# Shaping a minibinder for ferrous iron transporter B

A proline on one of the target's strands draws a cluster of the starting binder's aromatic side chains around it. The target is ferrous iron transporter B from Burkholderiaceae, possibly just one domain of it, and the binder has 63 residues.

Target sequence: MKHIRTKILATSLLLATMSPAAFAVDGTITFTGRVTGQTCTISGNGRPAGDFTIVLPTVTASTLNTAGNIAGRTPFNIRLTNCNPNTGNVAVHFEPGAAVDLGTGRLKNTVVNSPASGSTPAITGASNVQIGLLNSDMTNINVGAAFASQNSQRVAITSGAATLQYYAQYVATGAATLGTLQTSATYSIVYP

Starting binder: MSEEPFDFKFLFDKDDKDYEDHVREYMASYGETAIPIIESMDIVKEDDDSILVEVKYRVRYLD

Co-folded model of the target and the binder:
Amino acid sequence: MKHIRTKILATSLLLATMSPAAFAVDGTITFTGRVTGQTCTISGNGRPAGDFTIVLPTVTASTLNTAGNIAGRTPFNIRLTNCNPNTGNVAVHFEPGAAVDLGTGRLKNTVVNSPASGSTPAITGASNVQIGLLNSDMTNINVGAAFASQNSQRVAITSGAATLQYYAQYVATGAATLGTLQTSATYSIVYP
Amino acid sequence: MSEEPFDFKFLFDKDDKDYEDHVREYMASYGETAIPIIESMDIVKEDDDSILVEVKYRVRYLD
């Protein structure tokens, strides 16, 4: 008669509510990286730094009403200059992170729904939609996979410079719902 | 002093009346030292739900 524990509940999940950090941003790309003996200056989408934001076009939910539908494909690039050594190959590793769905290799919408409060309007995130990343040849990048398994393109450094061209797009995982989308990815430059 | 050409394809909803403005806003998001110059913007494919817009441009980098 040693283990009469009436375990009434395990509702510790109830206290895992998300932080109410609901402020509007168009997107954040967080940089984490290591420089070991090769260096390049990084410019994301023409910005003088590697942090940049991509604004996708507004799309209608009817365009994304069936799983697998795509919409709003938008280019972006990562430009490398002043590379030392000034030749070789580079690629981007799109890293795992909280926004990454490892099962699909795409980015989840991280908008947290919040009700209207005072003069602050409600925030509603779109559901059943993710952001997929593509190489310049339109092949899928498996975001969050190890670099060797990610299918991220390699580009040659020529005279200390390289431009890596990508696309981002909406991908329906079901009938998309109305709302906003915000997500982010971290990336590292890889010298294979 | 240097320039780099680009040839990108955007995908918009077929009924998007503002797609040209979106492309211009995309170009305006370039930083102070990278000046994009649009050379052409053409619808190159239409599907039931979407248009594929090819944008050819060059970026002049100021240093």

All structures and outcomes here are computed rather than measured, so real binding may differ. Each candidate is compared with the parent sequence, the best design so far. Substitutions always refer to the binder.

## The strands and the aromatic cluster

Problem: Binder E4 forms a salt bridge with target R79 and a hydrogen bond with T163. F8 rests on target P75 and Q165, and L11 lies along target I70 to R73. Do E4V, F8E and L11K together compromise predicted binding?

Solution: Yes, severely, and no reliable pose emerges. Losing a charge pair and putting charges on two hydrophobic contacts could each contribute.

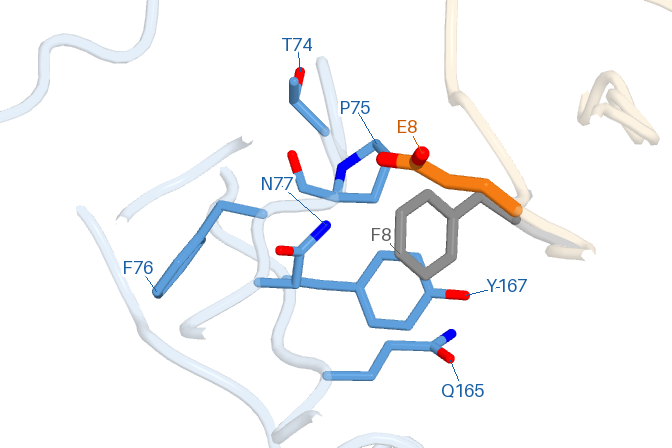
F8E, overlaid on the parent's pose near target P75 and Q165, with the old side chain gray, the new one orange and target residues blue. These views use one predicted model apiece and draw its polar contacts as dashes; the text follows the consensus of the predictions, so the two can differ.

Problem: Binder loop residue D49 only grazes target T63. Is it correct that D49Y outperforms the parent sequence?

Solution: No, predicted performance is on par. Tyrosine also just brushes T63, so the position seems peripheral. The parent stays.

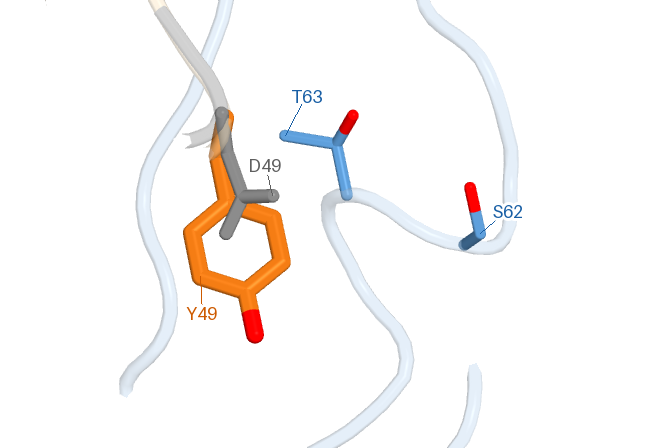
D49Y beside target S62 and T63.

Problem: Binder F10 and Y26 both lean on target T74 and P75. Y26 also hydrogen-bonds to target N45 and the P75 backbone, and the S29 backbone bonds to target R47. Would F10I, Y26W and S29E make a stronger or weaker candidate?

Solution: Much weaker, the prediction suggests, with no convincing pose. Reshaping both rings around P75 may be responsible, though no substitution is isolated.

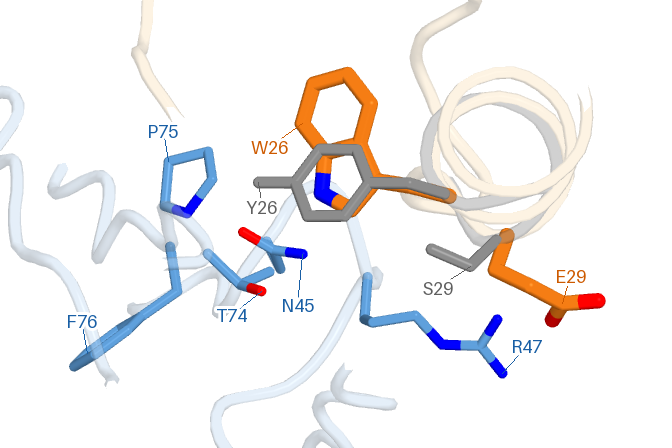
Y26W and S29E, overlaid on the parent's pose near target N45, R47 and P75.

Problem: F10H changes the ring against target T74 and P75, while D49Y returns near target T63. Which ranks higher, candidate or parent?

Solution: The parent, by a wide predicted margin, as the candidate finds no dependable pose. D49Y alone is neutral, which points to F10H. Histidine is probably too small and polar for this patch.

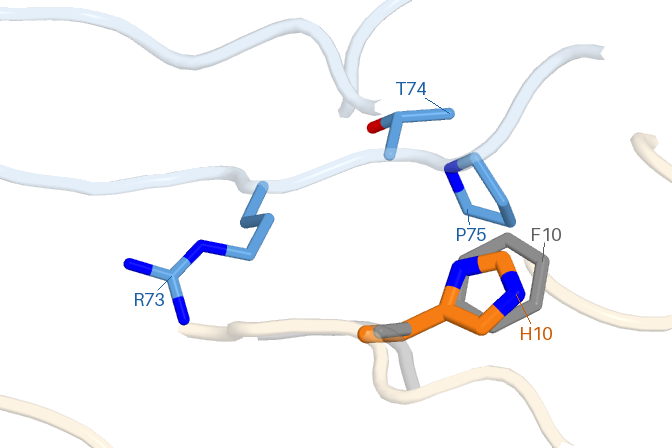
F10H beside target R73, T74 and P75.

## The edges of the site

Problem: S50, on the binder's fourth strand, has no lasting target contact. Is S50Q favourable or unfavourable?

Solution: Favourable, as modelled. Glutamine reaches target T63 and hydrogen-bonds to the I70 backbone, apparently bridging a gap too wide for serine. This candidate becomes the parent sequence.

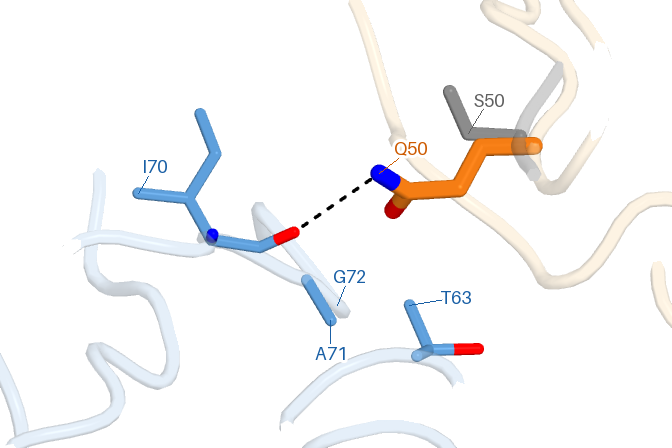
S50Q near target T63 and I70.

Problem: Binder Q50 now touches target T63 and bonds to the I70 backbone. Does Q50M compromise binding?

Solution: Yes, predicted binding weakens. Methionine keeps the T63 contact but cannot donate the hydrogen bond, and binder L11 slips off target I70 and A71. The amide seems to matter beyond its length.

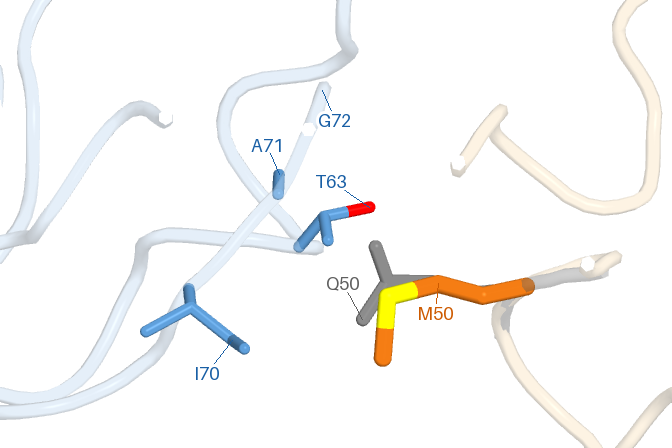
Q50M near target T63, I70 and A71.

Problem: Binder E4 engages target R79 and T163, F12 rests on target P57, and Y61 lies against target R79. Is it correct that E4A, F12Y and Y61W together outperform the parent?

Solution: No, they are predicted to fall far short, without a reliable pose. Alanine cannot pair with R79, but either enlarged ring could also be at fault.

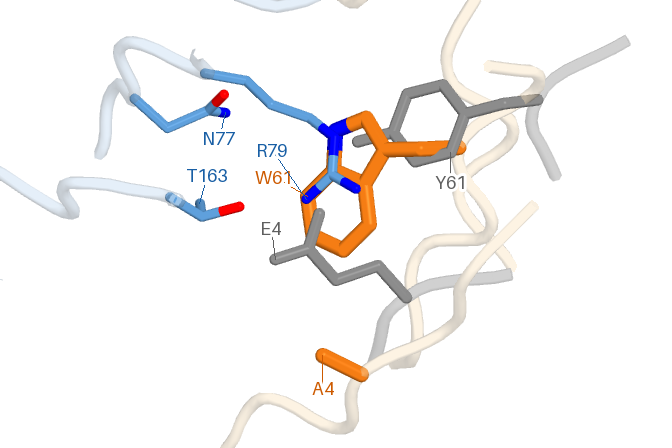
Y61W and E4A near target R79 and T163.

## The loops and the helix

Problem: Binder loop residue Y30 covers target N45 and G46 and hydrogen-bonds to N77. Would Y30Q make a stronger or weaker candidate?

Solution: Far weaker, it is predicted, with no trustworthy pose. Glutamine can hydrogen-bond, but probably cannot replace a flat ring holding its hydroxyl at the right distance.

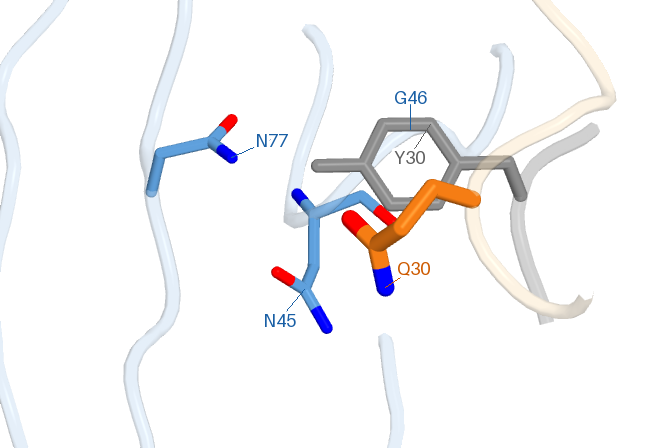
Y30Q beside target N45, G46 and N77.

Problem: Binder F8, in a loop, touches target P75 and Q165, and A34, on the third strand, touches target G46. How does F8P with A34G rank against the parent?

Solution: The candidate is predicted to bind much more strongly and becomes the parent sequence. P8 nestles against target P75 and Y167, while G34 makes no lasting contact. Binder S29 and T33 gain hydrogen bonds to the target backbone at N45 and G46, though L11 and G31 each lose a backbone bond. Proline may stiffen the loop in a useful shape, but neither substitution is tested alone.

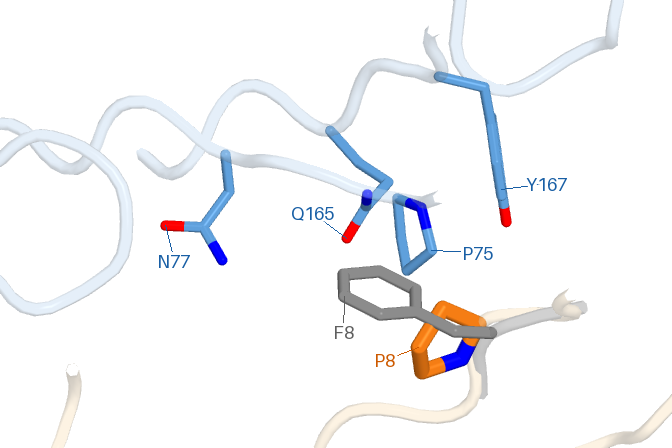
F8P near target P75, Q165 and Y167.

Problem: Binder E4 engages target R79 and T163, Y30 hydrogen-bonds to target N45 and N77, and E32 forms a salt bridge with target R47. Are E4S, Y30F and E32D together favourable or unfavourable?

Solution: Strongly unfavourable in the prediction. S4 loses hold of the target, F30 touches N45 and P75 without hydrogen bonds, and D32 touches G46 instead of R47. Shortening the acids and removing the hydroxyl plausibly costs too many polar links.

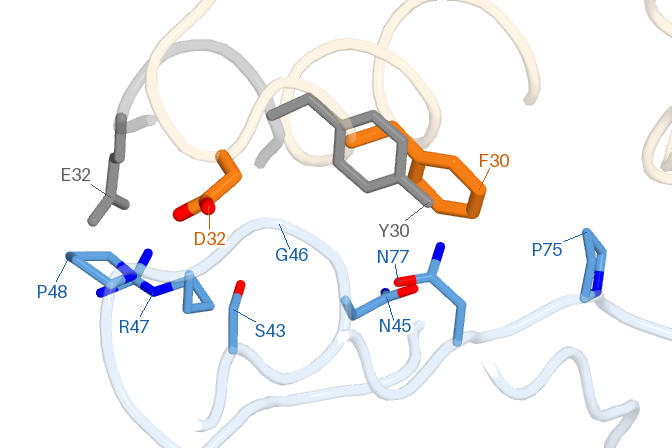
Y30F and E32D near target N45, R47 and N77.

Problem: Binder P8 meets target P75 and Y167, helix residue Y26 spans target N45, T74 and P75, and Y61 rests on target R79. Do P8V, Y26V and Y61K compromise binding?

Solution: Yes, predicted binding drops sharply and the pose shifts. V8 keeps only P75, V26 keeps only T74, and K61 has no stable contact. Valine likely lacks tyrosine's reach, and lysine may be repelled by R79.

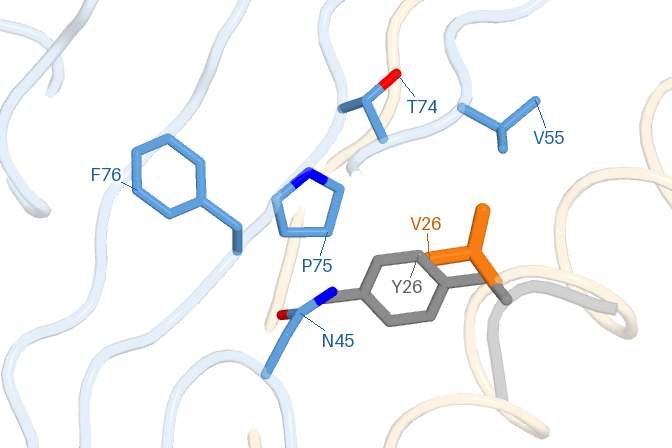
Y26V near target N45, T74 and P75.

Problem: Binder helix residue H22 lies over target V55, L56 and P57, bonding to the V55 backbone. Loop residue T33 touches target G46 and P48, bonding to the G46 backbone. Is it correct that H22F with T33R outperforms the parent?

Solution: No, it is predicted to underperform. F22 keeps the packing without the hydrogen bond, and R33 makes no lasting contact. Binder E4 and P8 also lose target T163 and Y167, respectively. These losses together may explain the drop.

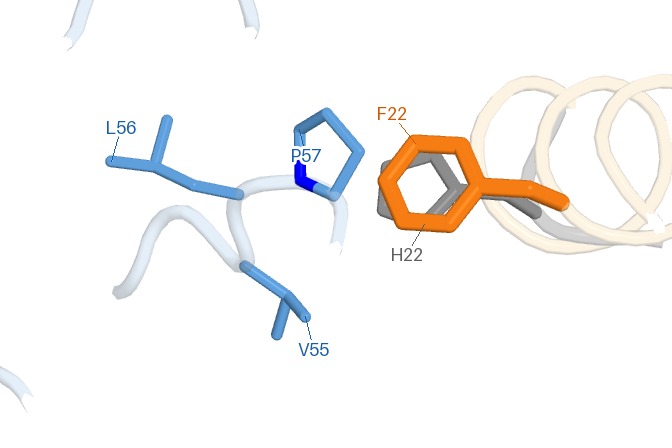
H22F against target V55, L56 and P57.

Problem: On the binder's second strand, the K9 backbone bonds to target Y167, L11 packs and pairs with target R73, and D13 hydrogen-bonds to target T60. Would K9I, L11I and D13R make a stronger or weaker candidate?

Solution: Much weaker, by prediction, and no credible pose appears. Arginine may be too long for the T60 bonds, and branching near the backbone may disturb the strand's fit.

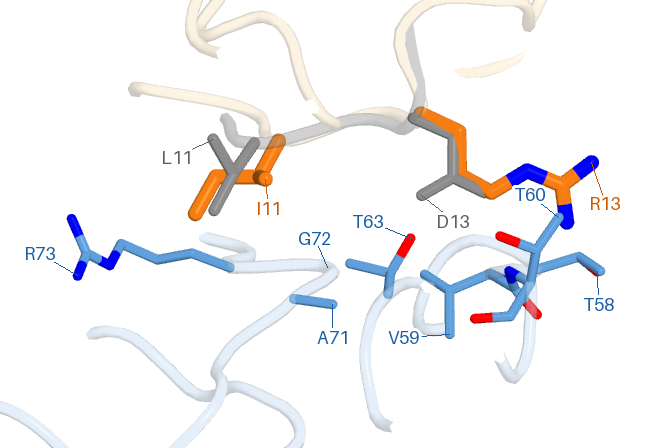
L11I and D13R, overlaid on the parent's pose near target T60 and R73.

Problem: H22F and T33R again alter the contacts with target V55 to P57, G46 and P48. G34A joins them, at a position with no stable target contact. Which ranks higher, candidate or parent?

Solution: The candidate is predicted to bind more strongly and becomes the parent sequence. F22 covers target V55 to P57, R33 rests on P48, and A34 just brushes G46. Only G34A separates this from the earlier H22F and T33R candidate, so alanine makes the difference in this background. Its slight contact explains little, but it may steady the strand better than flexible glycine.

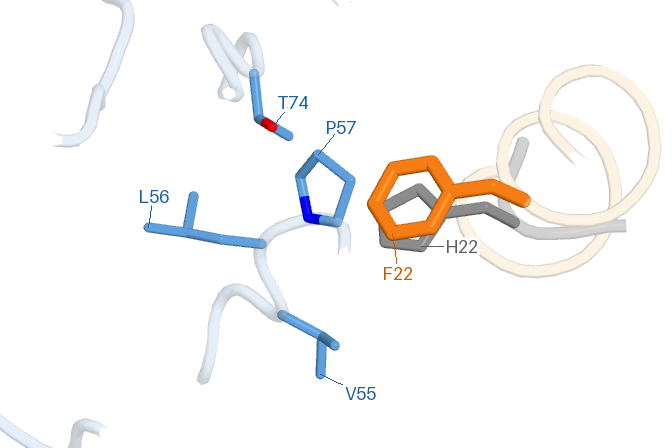
H22F near target V55, L56, P57 and T74.

## Around the second strand

Problem: Binder P8 sits against target P75 and Y167. Is P8W favourable or unfavourable?

Solution: Highly unfavourable, as computed. W8 touches target P75 and F76 but not Y167, and binder Y26 loses P75. The large indole probably crowds the cluster.

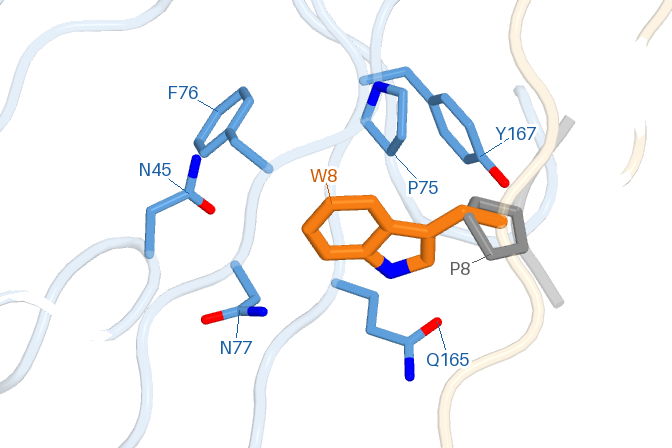
P8W near target P75, F76 and Y167.

Problem: Binder L11 packs along target I70, A71 and R73 and pairs with the G72 and R73 backbone. Y30 touches target N45 and bonds to N77. Do L11M and Y30T compromise binding?

Solution: Yes, predicted binding suffers greatly. The binder shifts, and neither new residue holds a contact. Losing the tyrosine ring may suffice, as Y30Q suggests, so methionine's share is unclear.

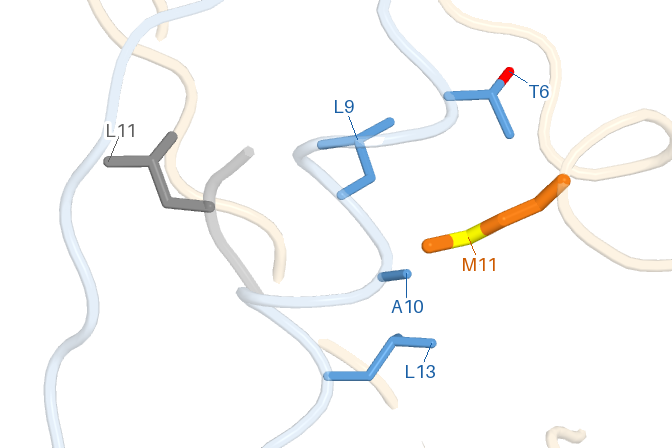
L11M, with the parent binder overlaid on the candidate's pose near target T6, L9, A10 and L13.

Problem: Binder D13 touches target V59 and hydrogen-bonds to T60, while A34 grazes target G46. Is it correct that D13S with A34Y outperforms the parent?

Solution: No, predicted binding is weaker. S13 only skims target V59, T60 and T63, and Y34 only skims G46 and N77. Binder E4 also loses target T163. The missing T60 hydrogen bonds are a plausible cause, though not isolated.

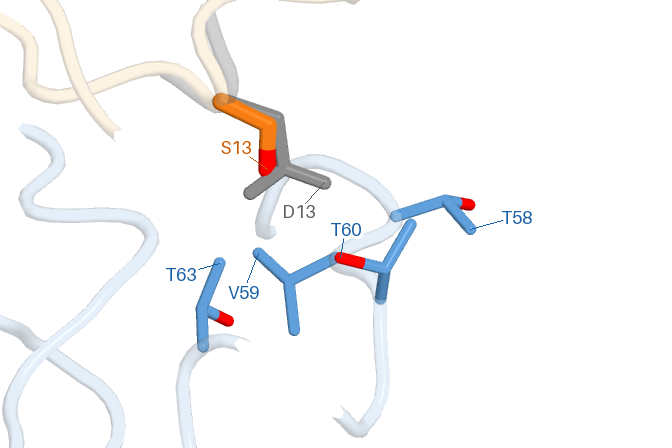
D13S near target V59, T60 and T63.

## What the target wants

The best design carries F8P, H22F, T33R and S50Q, with A34 restored. It has a confidently modelled interface and is predicted to bind far better than the start.

Final binder: MSEEPFDPKFLFDKDDKDYEDFVREYMASYGERAIPIIESMDIVKEDDDQILVEVKYRVRYLD

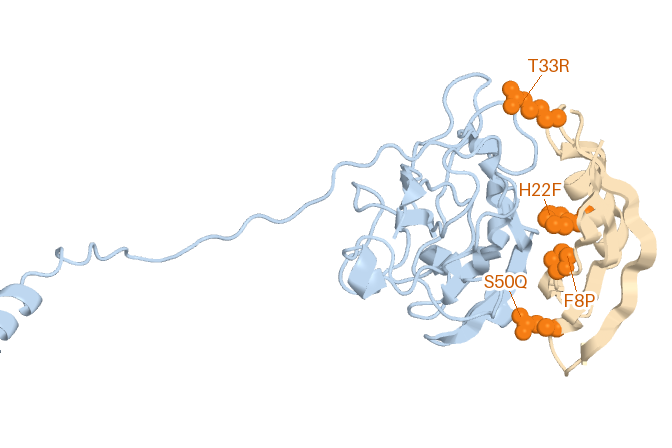
The final complex, with the target pale blue, the binder pale orange and side chains that differ from the start as orange spheres.

The predictions favor surrounding target P75 with compact P8 and aromatic F10 and Y26 on the binder, while L11 pairs its backbone with target G72 and R73. Hydrophobic F12 and F22 cover the patch around target P57, and alanine at binder position 34 suits F22 and R33 better than glycine does.

They also favor polar groups with the right reach: Y30 for target N77, Q50 for the target I70 backbone, D13 for target T60 and E4 for target T163. Support for E4, L11 and D13 comes only from combined substitutions.

The clearest things to avoid, by these predictions, are tryptophan at binder position 8, histidine at 10, loss of the tyrosine at 30 and a side chain at 50 that cannot donate a hydrogen bond.